# Mutating a nanobody against heptosyltransferase II

The target was lipopolysaccharide heptosyltransferase II from a Burkholderiaceae bacterium, possibly a single domain of it: MPRILVIAPHWIGDAVMSLPLITLIHNRFPNSSIDVLCTPWVGPIYRACPEMTSIIEHDFQHGALQWGLRRSIAQELKRQDYEMAFVLPNSFKSALIPWLAKIPKRIGYQGEFRFGLINLSLPNPSRHVRTPMIEHYAKLVEGLNPNSGSKKSSSASLND

The starting binder was a 125-residue nanobody: DVQLVESGGGSVQAGGSLRLSCAASGKTYELLMMGWFRQAPGKEREGVAAGFSPVGETYYADSVKGRFTVSLDNAENTVYLQMNSLKPEDTALYYCAAMDEDENSGDWGAGLIYWGQGTQVTVSS

Backbone model:
């Protein structure tokens, strides 16, 4: 029975747009626990989500590293033996906790300094290509497929 | 703004060593990360090694772990890459890169990244 972590977006609107991803994760892993790490501000969004097992709230401030806080959270989460983490934000900081917690599958979009922090990565769309946020988050389940993490041939990507 | 100048590239035989350095100038006090990327002909640029300056933590691409060591000298705003046990597949143009606070990256993009012009590393068999 896998334990699954979700690293939530910082803003309420983005958190709402992430809910279809939670449903997709639950459908893929119906016997799993799905926990979210978020701010208290977006916590109510995820408390309303019936697929959620636990809501882990910490006061992450936008734009702040808060290294000590992130390290202490990672040490606590390491004991939970999460099998995978979905990292919804694209920031470098959002990938730190799953990496420090030694979560073996860390799914997210590519970022230049996120190499090694995200190990099941999807190509990040150009900022000139506007993908709806619901679709953007939902595609993260495709990071579990062997061919979806390829940075190479776009002709080999069959929209899985 | 931040400017990055690499040095230390060159040609070596397989099994050899090189040390790259990169000096940063400008508004360097806001830098969160410094590191090294590389691009071989016909391939996409890839991350090699990076240092996380607030606490000195480092991390590496799997292909270089145990052979390469990145280090940061915050007093001189300089990042180094010690490359040991070099292989022909390490041949590439090596770029220094730095990232400031990523508060402007949002959920859509990477942070603001500064790039050097690159220094060539060639490893002959």
């Amino acid at each position: 029975m896998p334990r699954i972590l979700v690293i939530a977006p910082h803003w309420i609107g983005d958190a709402v747009m992430s809910l279809p991803l939670i449903t997709l994760i639950h459908n893929r892993f119906p016997n799993s626990s799905i926990d979210v790490l978020c701010t208290p501000w977006v916590g109510p969004i995820y408390r309303a989500c019936p697929e959620m097992t636990s809501i882990i709230e910490h006061d992450f401030q936008h734009g702040a590293l808060q290294w000590g806080l992130r390290r202490s959270i990672a040490q606590e989460l390491k004991r939970q033996d999460y099998e995978m983490a979905f990292v919804l934000p694209n920031s470098f900081k959002s990938a730190l906790i799953p990496w420090l917690a030694k979560i073996p599958k860390r799914i997210g979009y590519q970022g230049e300094f996120r190499f090694g922090l995200i190990n099941l990565s999807l190509p990040n769309p150009s900022r000139h290509v506007r993908t709806p946020m619901i679709e953007h988050y939902a595609k993260l389940v495709e990071g579990l497929n062997p061919n979806s993490g390829s940075k190479k041939s776009s002709s080999a990507s069959l929209n899985d | 703004d931040v400017q990055l100048v690499e040095s230390g590239g060159g040609s070596v035989q397989a099994g050899g060593s090189l040390r790259l350095s990169c000096a940063a100038s400008g508004k360097t006090y806001e830098l969160l990360m410094m590191g090294w990327f590389r691009q071989a002909p016909g391939k996409e640029r890839e991350g090699v090694a990076a240092g996380f300056s607030p606490v000195g933590e480092t991390y590496y691409a799997d292909s270089v772990k145990g052979r390469f060591t990145v280090s940061l000298d915050n007093a001189e705003n300089t990042v180094y890459l010690q490359m040991n046990s070099l292989k022909p597949e390490d041949t590439a143009l090596y770029y220094c890169a730095a990232m400031d606070e990523d508060e402007n990256s949002g959920d859509w993009g990477a942070g603001l990244i500064y790039w050097g012009q690159g220094t060539q590393v060639t490893v002959s068999s």

Numbering runs sequentially along each chain, without an antibody numbering scheme. The site on the target combined a hydrophobic surface (Leu65, Trp67, Phe92, Trp99, Phe113, Phe115 and Leu117) with the charged residues Lys93 and Glu112. The nanobody met it with all three CDR loops and part of its framework. All structures and binding effects described here were computed, and none was measured.

## Phe52 to Leu

Changing Phe52 to Leu in CDR2 was predicted to be neutral. Leucine kept the contacts with target Trp67 and Phe92 but lost Leu65, suggesting that a smaller hydrophobic side chain could do much of the ring's work. The starting design remained the best so far.

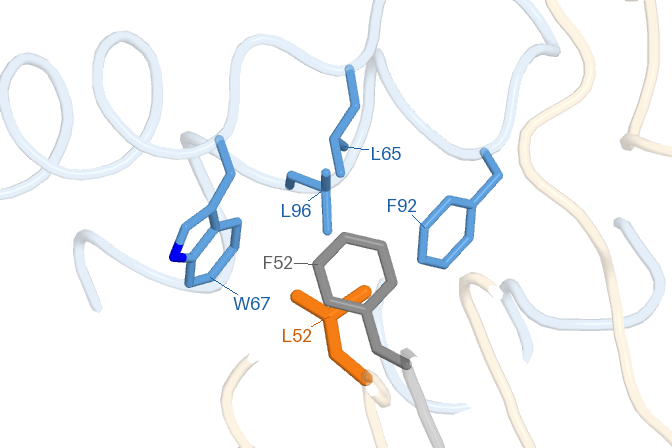
Phe52 to Leu near target Leu65, Trp67 and Phe92, with the old side chain gray, the new one orange and target residues blue. Here and below, any dashes link polar atoms that lie close in one sampled model; a bond that most other predictions lack is treated as absent in the text.

## Asp102 to Ile

With Asp102 to Ile in CDR3, computed binding was about unchanged. The aspartate had formed a salt bridge with target Lys93, whereas isoleucine found no lasting partner. Exposed salt bridges compete with water, which may explain the lack of a penalty. The mutation was not kept.

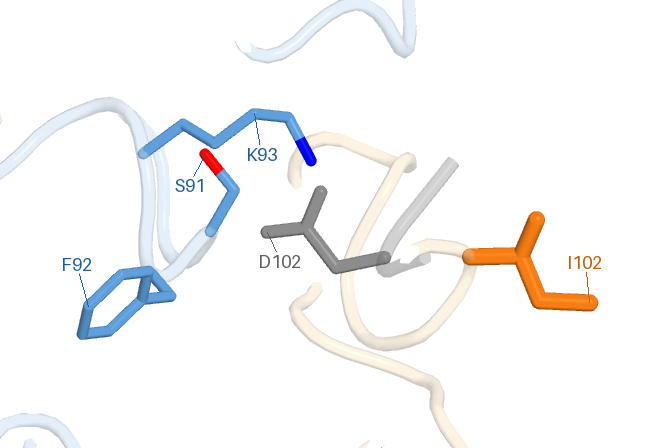
Asp102 to Ile beside target Ser91, Phe92 and Lys93.

## Gly35 to Glu and Phe52 to Tyr

Together, Gly35 to Glu in CDR1 and Phe52 to Tyr were predicted to be strongly deleterious. No reliable complex could be modelled, and the variant was dropped. Gly35 had grazed target Phe113, so glutamate may have forced bulk and charge against that ring, although the new tyrosine hydroxyl could also have contributed.

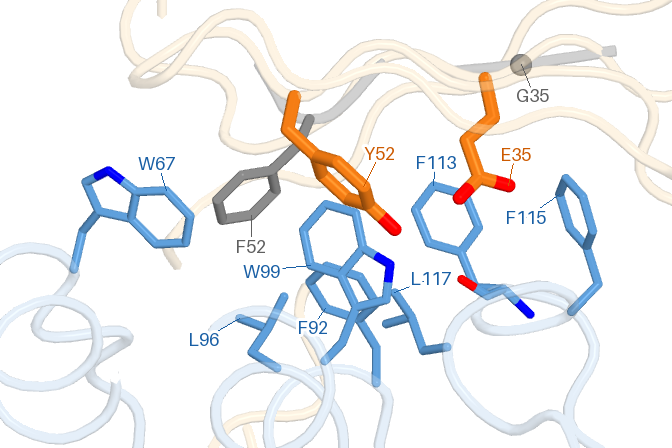
Gly35 to Glu and Phe52 to Tyr, with target Trp67, Phe92, Phe113 and Phe115.

## Glu57 to Ala and Glu101 to Asp

The variant combining Glu57 to Ala in CDR2 with Glu101 to Asp in CDR3 was expected to be a stronger binder, and became the best design so far. Glu57 had rested against target Trp67, which alanine only brushed. Glu101 had merely skimmed target Gly63 and Lys93, but the shorter aspartate made a salt bridge with Lys93.

The binder also shifted, bringing its Asp102 against target Ser91 and Phe92. Both the new charge pairing and the removal of an acid from a hydrophobic surface could have helped.

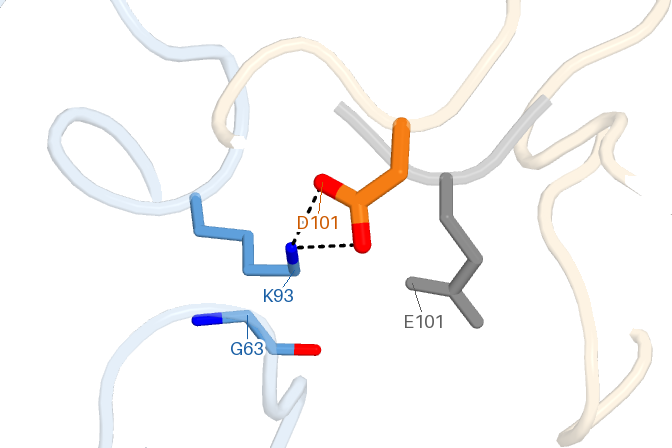
Glu101 to Asp with target Gly63 and Lys93.

## Gly35 to Ile and Trp108 to Asp

Computed binding fell sharply with Gly35 to Ile plus Trp108 to Asp, and the pair was discarded. Trp108, in CDR3, had lain against target Thr131, Met133 and His136, with a backbone hydrogen bond to Asn90. The variant had no dependable placement. Crowding at position 35 was again plausible, but could not be separated from the effect of replacing the tryptophan.

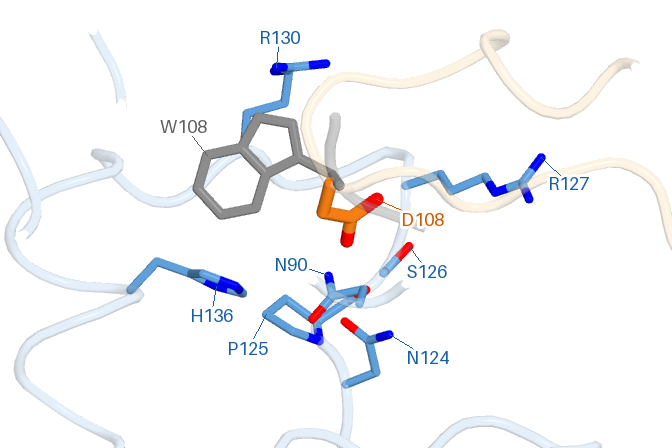
Trp108 to Asp, with the variant laid onto the earlier design's pose, near target Asn90, Arg127 and His136.

## Pro54 to Trp

The modelled interface deteriorated when Pro54 in CDR2 became Trp. Proline had lightly touched target Leu65, while tryptophan held no consistent contact. Binder Val55 lost Leu65, and binder Asp102 lost Ser91 and Phe92. The bulky ring may have disturbed the loop's seating, and it was not retained.

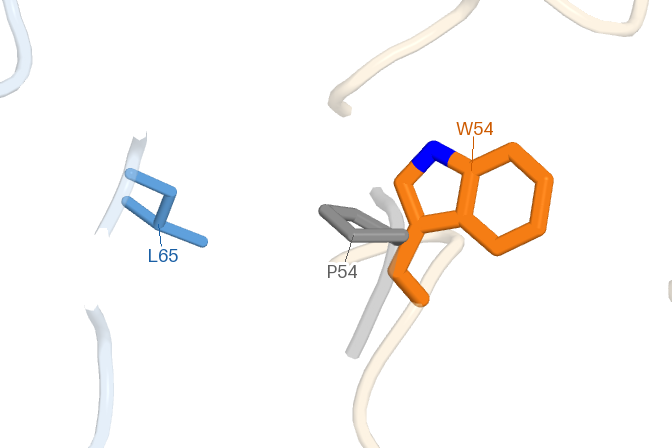
Pro54 to Trp near target Leu65.

## Ala110 to Val

Ala110 to Val in CDR3 made no clear difference to predicted binding. A marginal contact with target Arg127 disappeared and nothing replaced it, as might be expected at the rim of an interface. Alanine stayed.

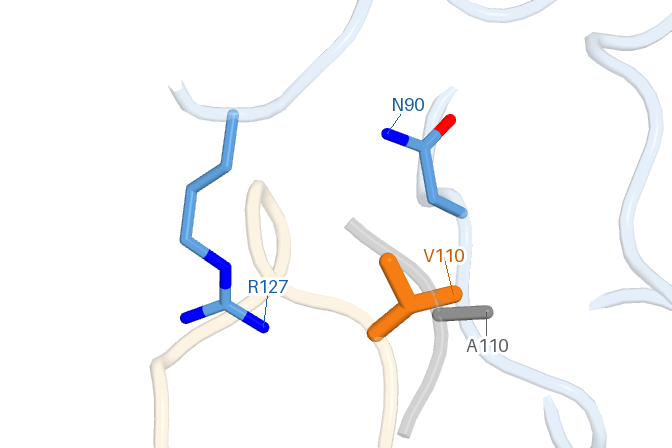
Ala110 to Val near target Asn90 and Arg127.

## Tyr59 to Gly and Asp101 to Gln

Tyr59 to Gly in CDR2, made with Asp101 to Gln, was predicted to destabilize the complex severely. The tyrosine had touched target Phe92, Trp99, Phe115 and Leu117 and hydrogen-bonded to the Phe113 backbone. Glycine could supply none of that side-chain chemistry, and glutamine lacked the charge for the Lys93 salt bridge. Either loss might explain why no credible pose emerged. Neither mutation was kept.

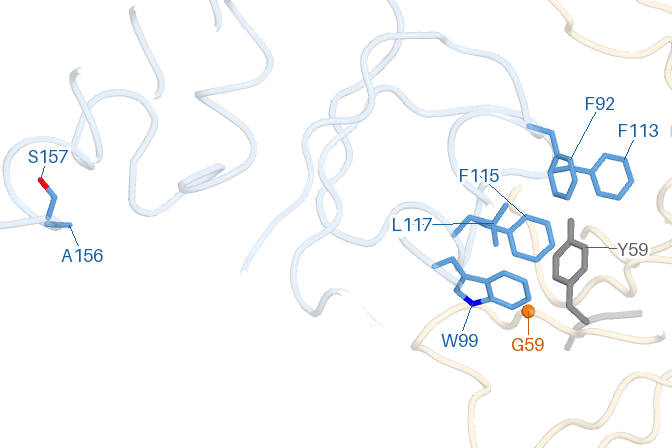
Tyr59 to Gly with target Phe92, Trp99, Phe113, Phe115 and Leu117.

## Met33 to Val

Computed binding went up with Met33 to Val in CDR1, giving a new best design so far. Both side chains contacted target Phe92 and Phe113. Elsewhere, binder Phe52 lost target Leu65, and hydrogen bonds to target His62 and Asn90 disappeared, so the contacts did not explain the gain. Perhaps the compact, less flexible valine fitted the rings at lower cost.

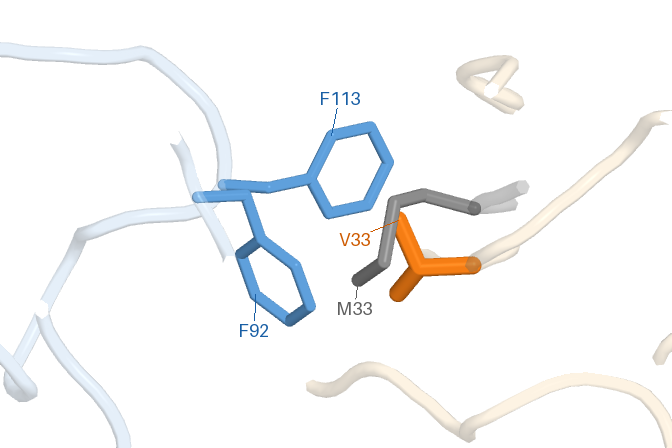
Met33 to Val with target Phe92 and Phe113.

## Ala97 to Val and Asp102 to Gln

The CDR3 variant with Ala97 to Val and Asp102 to Gln was expected to be a much weaker binder, and was set aside. Valine still met target Phe113, but glutamine lost the aspartate's contacts with target Ser91 and Phe92, including a hydrogen bond to the Phe92 backbone. The salt bridge from framework Arg45 to target Glu112 also broke. This variant alone could not show which mutation was responsible.

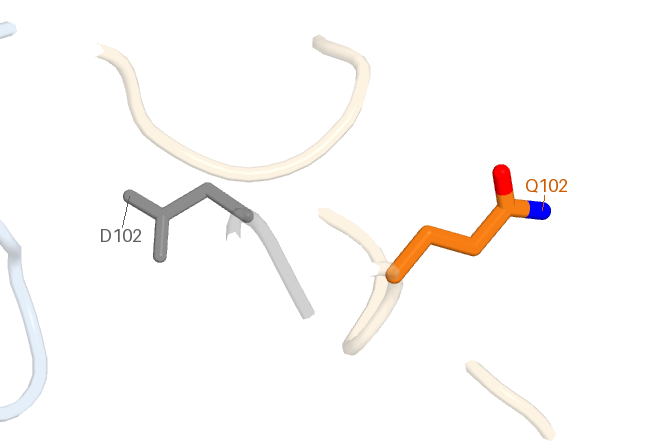
Asp102 to Gln, with the old binder laid onto the new pose and no target residue close enough to draw.

## Thr58 to Leu, Glu103 to Arg and Ile113 to Leu

Thr58 to Leu in CDR2, with Glu103 to Arg and Ile113 to Leu in CDR3, made the modelled interface far worse. The binder shifted, and Leu58 traded threonine's hydrogen bonds to target Asn159 for contacts with Phe92, Trp99 and Leu117. Arginine gave up glutamate's salt bridge to target Lys93 and hydrogen bond to Gly63. Binder Leu113 kept target Glu112 and added target Phe113. The new hydrophobic contacts apparently did not repay the polar losses, and none of the mutations was carried forward.

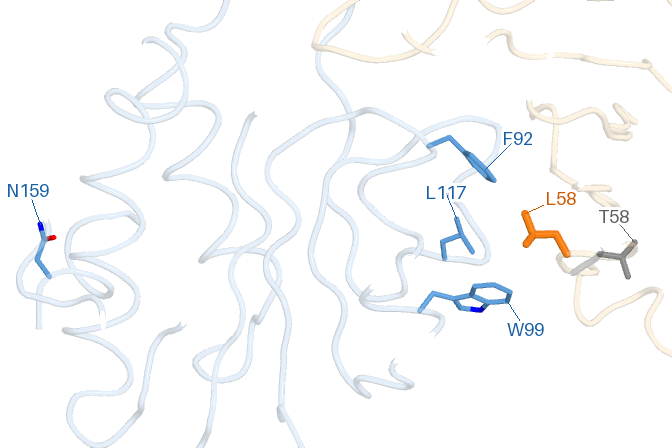
Thr58 to Leu with target Phe92, Trp99, Leu117 and Asn159.

## Ala57 to Ile and Thr58 to His

Pairing Ala57 to Ile with Thr58 to His was predicted to be deleterious. Isoleucine kept target Trp67 and reached Trp99, but histidine only grazed Trp99 and lost the hydrogen bonds to Asn159. The pose moved, separating binder Val33 from target Phe92. Losing the Asn159 anchor may again have mattered, and the pair was rejected.

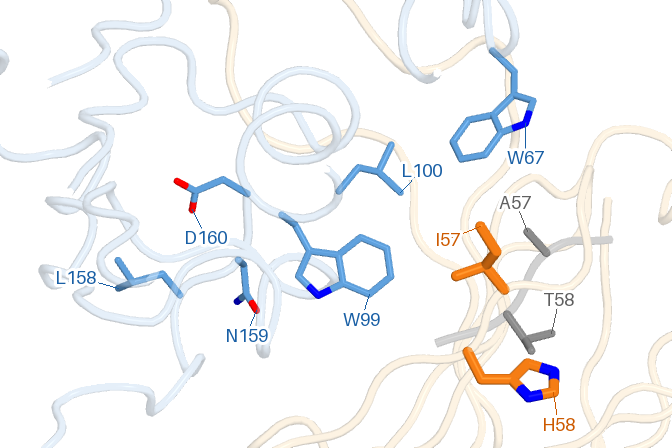
Ala57 to Ile and Thr58 to His with target Trp67, Trp99 and Asn159.

## Gly111 to Asp

Gly111 to Asp in CDR3 lowered computed binding. Glycine had no regular partner, and aspartate came only marginally into contact with target Ser91 and Phe92. Binder Ala57 lost target Trp67, and binder Glu103 lost its hydrogen bond to Gly63. The loop may have needed glycine's flexibility, or an unpaired charge may have been costly here. Glycine was retained.

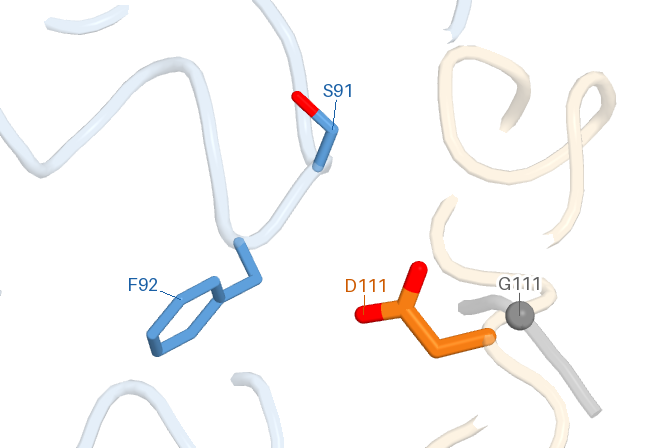
Gly111 to Asp beside target Ser91 and Phe92.

## Ala97 to Val

On its own, Ala97 to Val was predicted to destabilize the complex greatly, and was not adopted. Contact with target Phe113 persisted, but binder Arg45 again lost target Glu112, and binder Leu32 and Phe52 lost Lys93 and Leu96, respectively. The branched side chain probably overfilled a tight space. It could thus account for the earlier result with Asp102 to Gln.

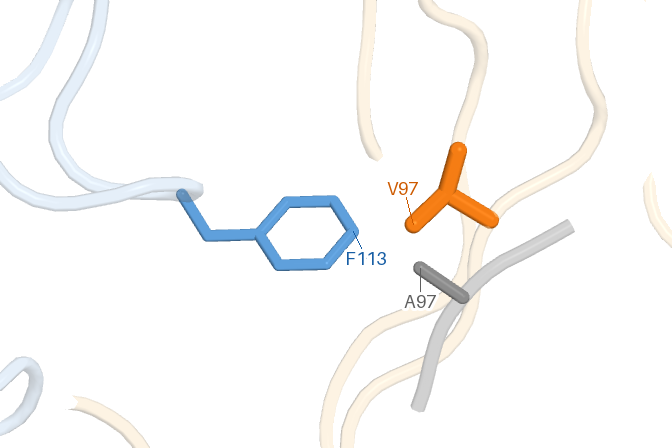
Ala97 to Val against target Phe113.

## Pro54 to Met, Met99 to Leu and Trp108 to Pro

The modelled interface improved with Pro54 to Met, Met99 to Leu and Trp108 to Pro, making this the best design so far. Position 54 had no persistent contact before or after. Leu99, in CDR3, kept methionine's contacts with target Phe92 and Phe113, while Pro108 gave up tryptophan's contact with target Arg130. Binder Phe52 regained target Leu65, and Glu103 lost its hydrogen bond to target Gly63. These small changes did not clearly explain the gain, and no single mutation could be credited.

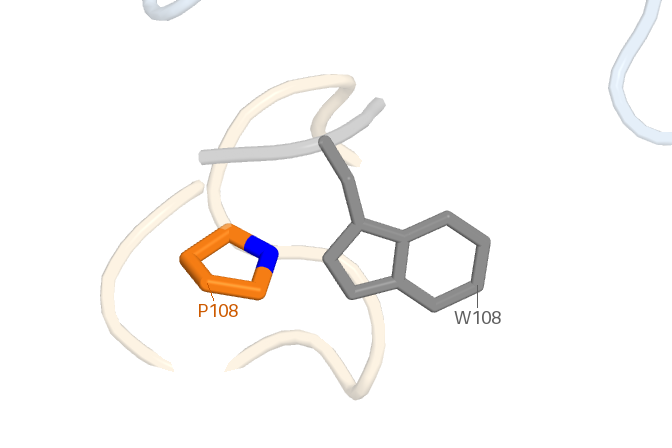
Trp108 to Pro, with the old binder laid onto the new pose and no target residue close enough to draw.

## Gly56 to Ala and Thr58 to Ile

Computed binding dropped steeply with Gly56 to Ala and Thr58 to Ile in CDR2, so both were discarded. Alanine lost glycine's light contacts with target Asn159 and Asp160. Isoleucine preserved the backbone-to-backbone hydrogen bond with Asn159 but, lacking a hydroxyl, lost threonine's other bond to that backbone. That loss or a restriction of the loop at position 56 could have been responsible.

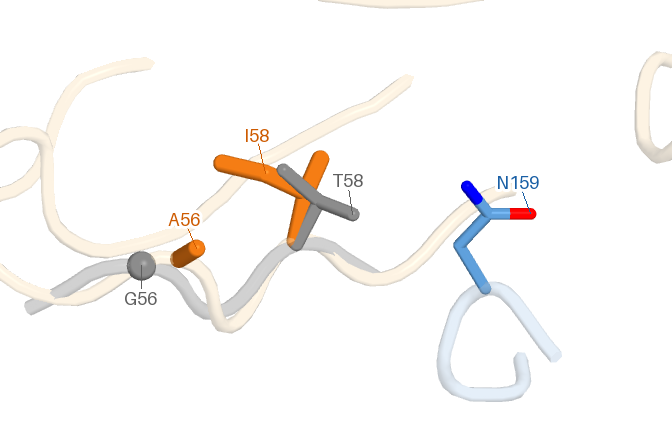
Gly56 to Ala and Thr58 to Ile near target Asn159.

## The final design and what the target wants

The best design overall carried Met33 to Val, Pro54 to Met, Glu57 to Ala, Met99 to Leu, Glu101 to Asp and Trp108 to Pro. Its interface was modelled with confidence, and it was expected to be a much stronger binder than the start: DVQLVESGGGSVQAGGSLRLSCAASGKTYELLVMGWFRQAPGKEREGVAAGFSMVGATYYADSVKGRFTVSLDNAENTVYLQMNSLKPEDTALYYCAALDDDENSGDPGAGLIYWGQGTQVTVSS

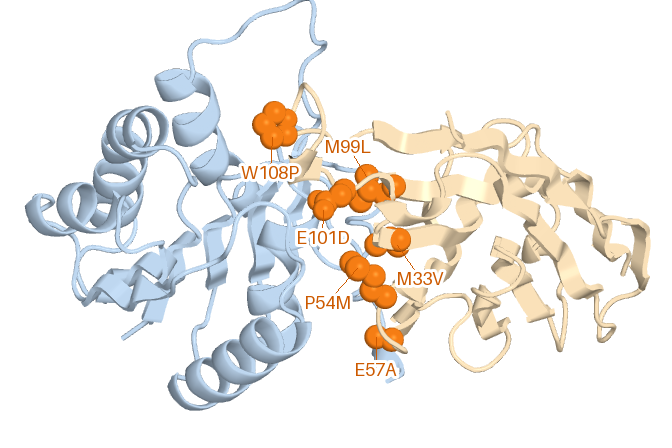
The whole final complex, with the target pale blue, the binder pale orange and side chains that differ from the start as orange spheres.

The predictions favored closely fitted hydrophobic side chains around target Phe92 and Phe113, supplied by binder Val33, Leu99 and the small Ala97. Binder Phe37 and Ala50 covered target Phe113 and Phe115. Position 52 accepted Phe or Leu against target Trp67 and Phe92, while binder Tyr59 offered both a ring for the hydrophobic surface and a hydrogen bond to the target Phe113 backbone.

Around this core, the favored design paired binder Asp101 with target Lys93, Arg45 with Glu112, and Asp107 with Arg127. Binder Thr58 and Tyr60 hydrogen-bonded to the target backbone at Asn159 and Ser157.

The predictions argued most directly against valine at binder position 97, tryptophan at 54 and aspartate at 111. They also favored keeping Gly35, Thr58 and Tyr59, although these were only ever replaced alongside other mutations.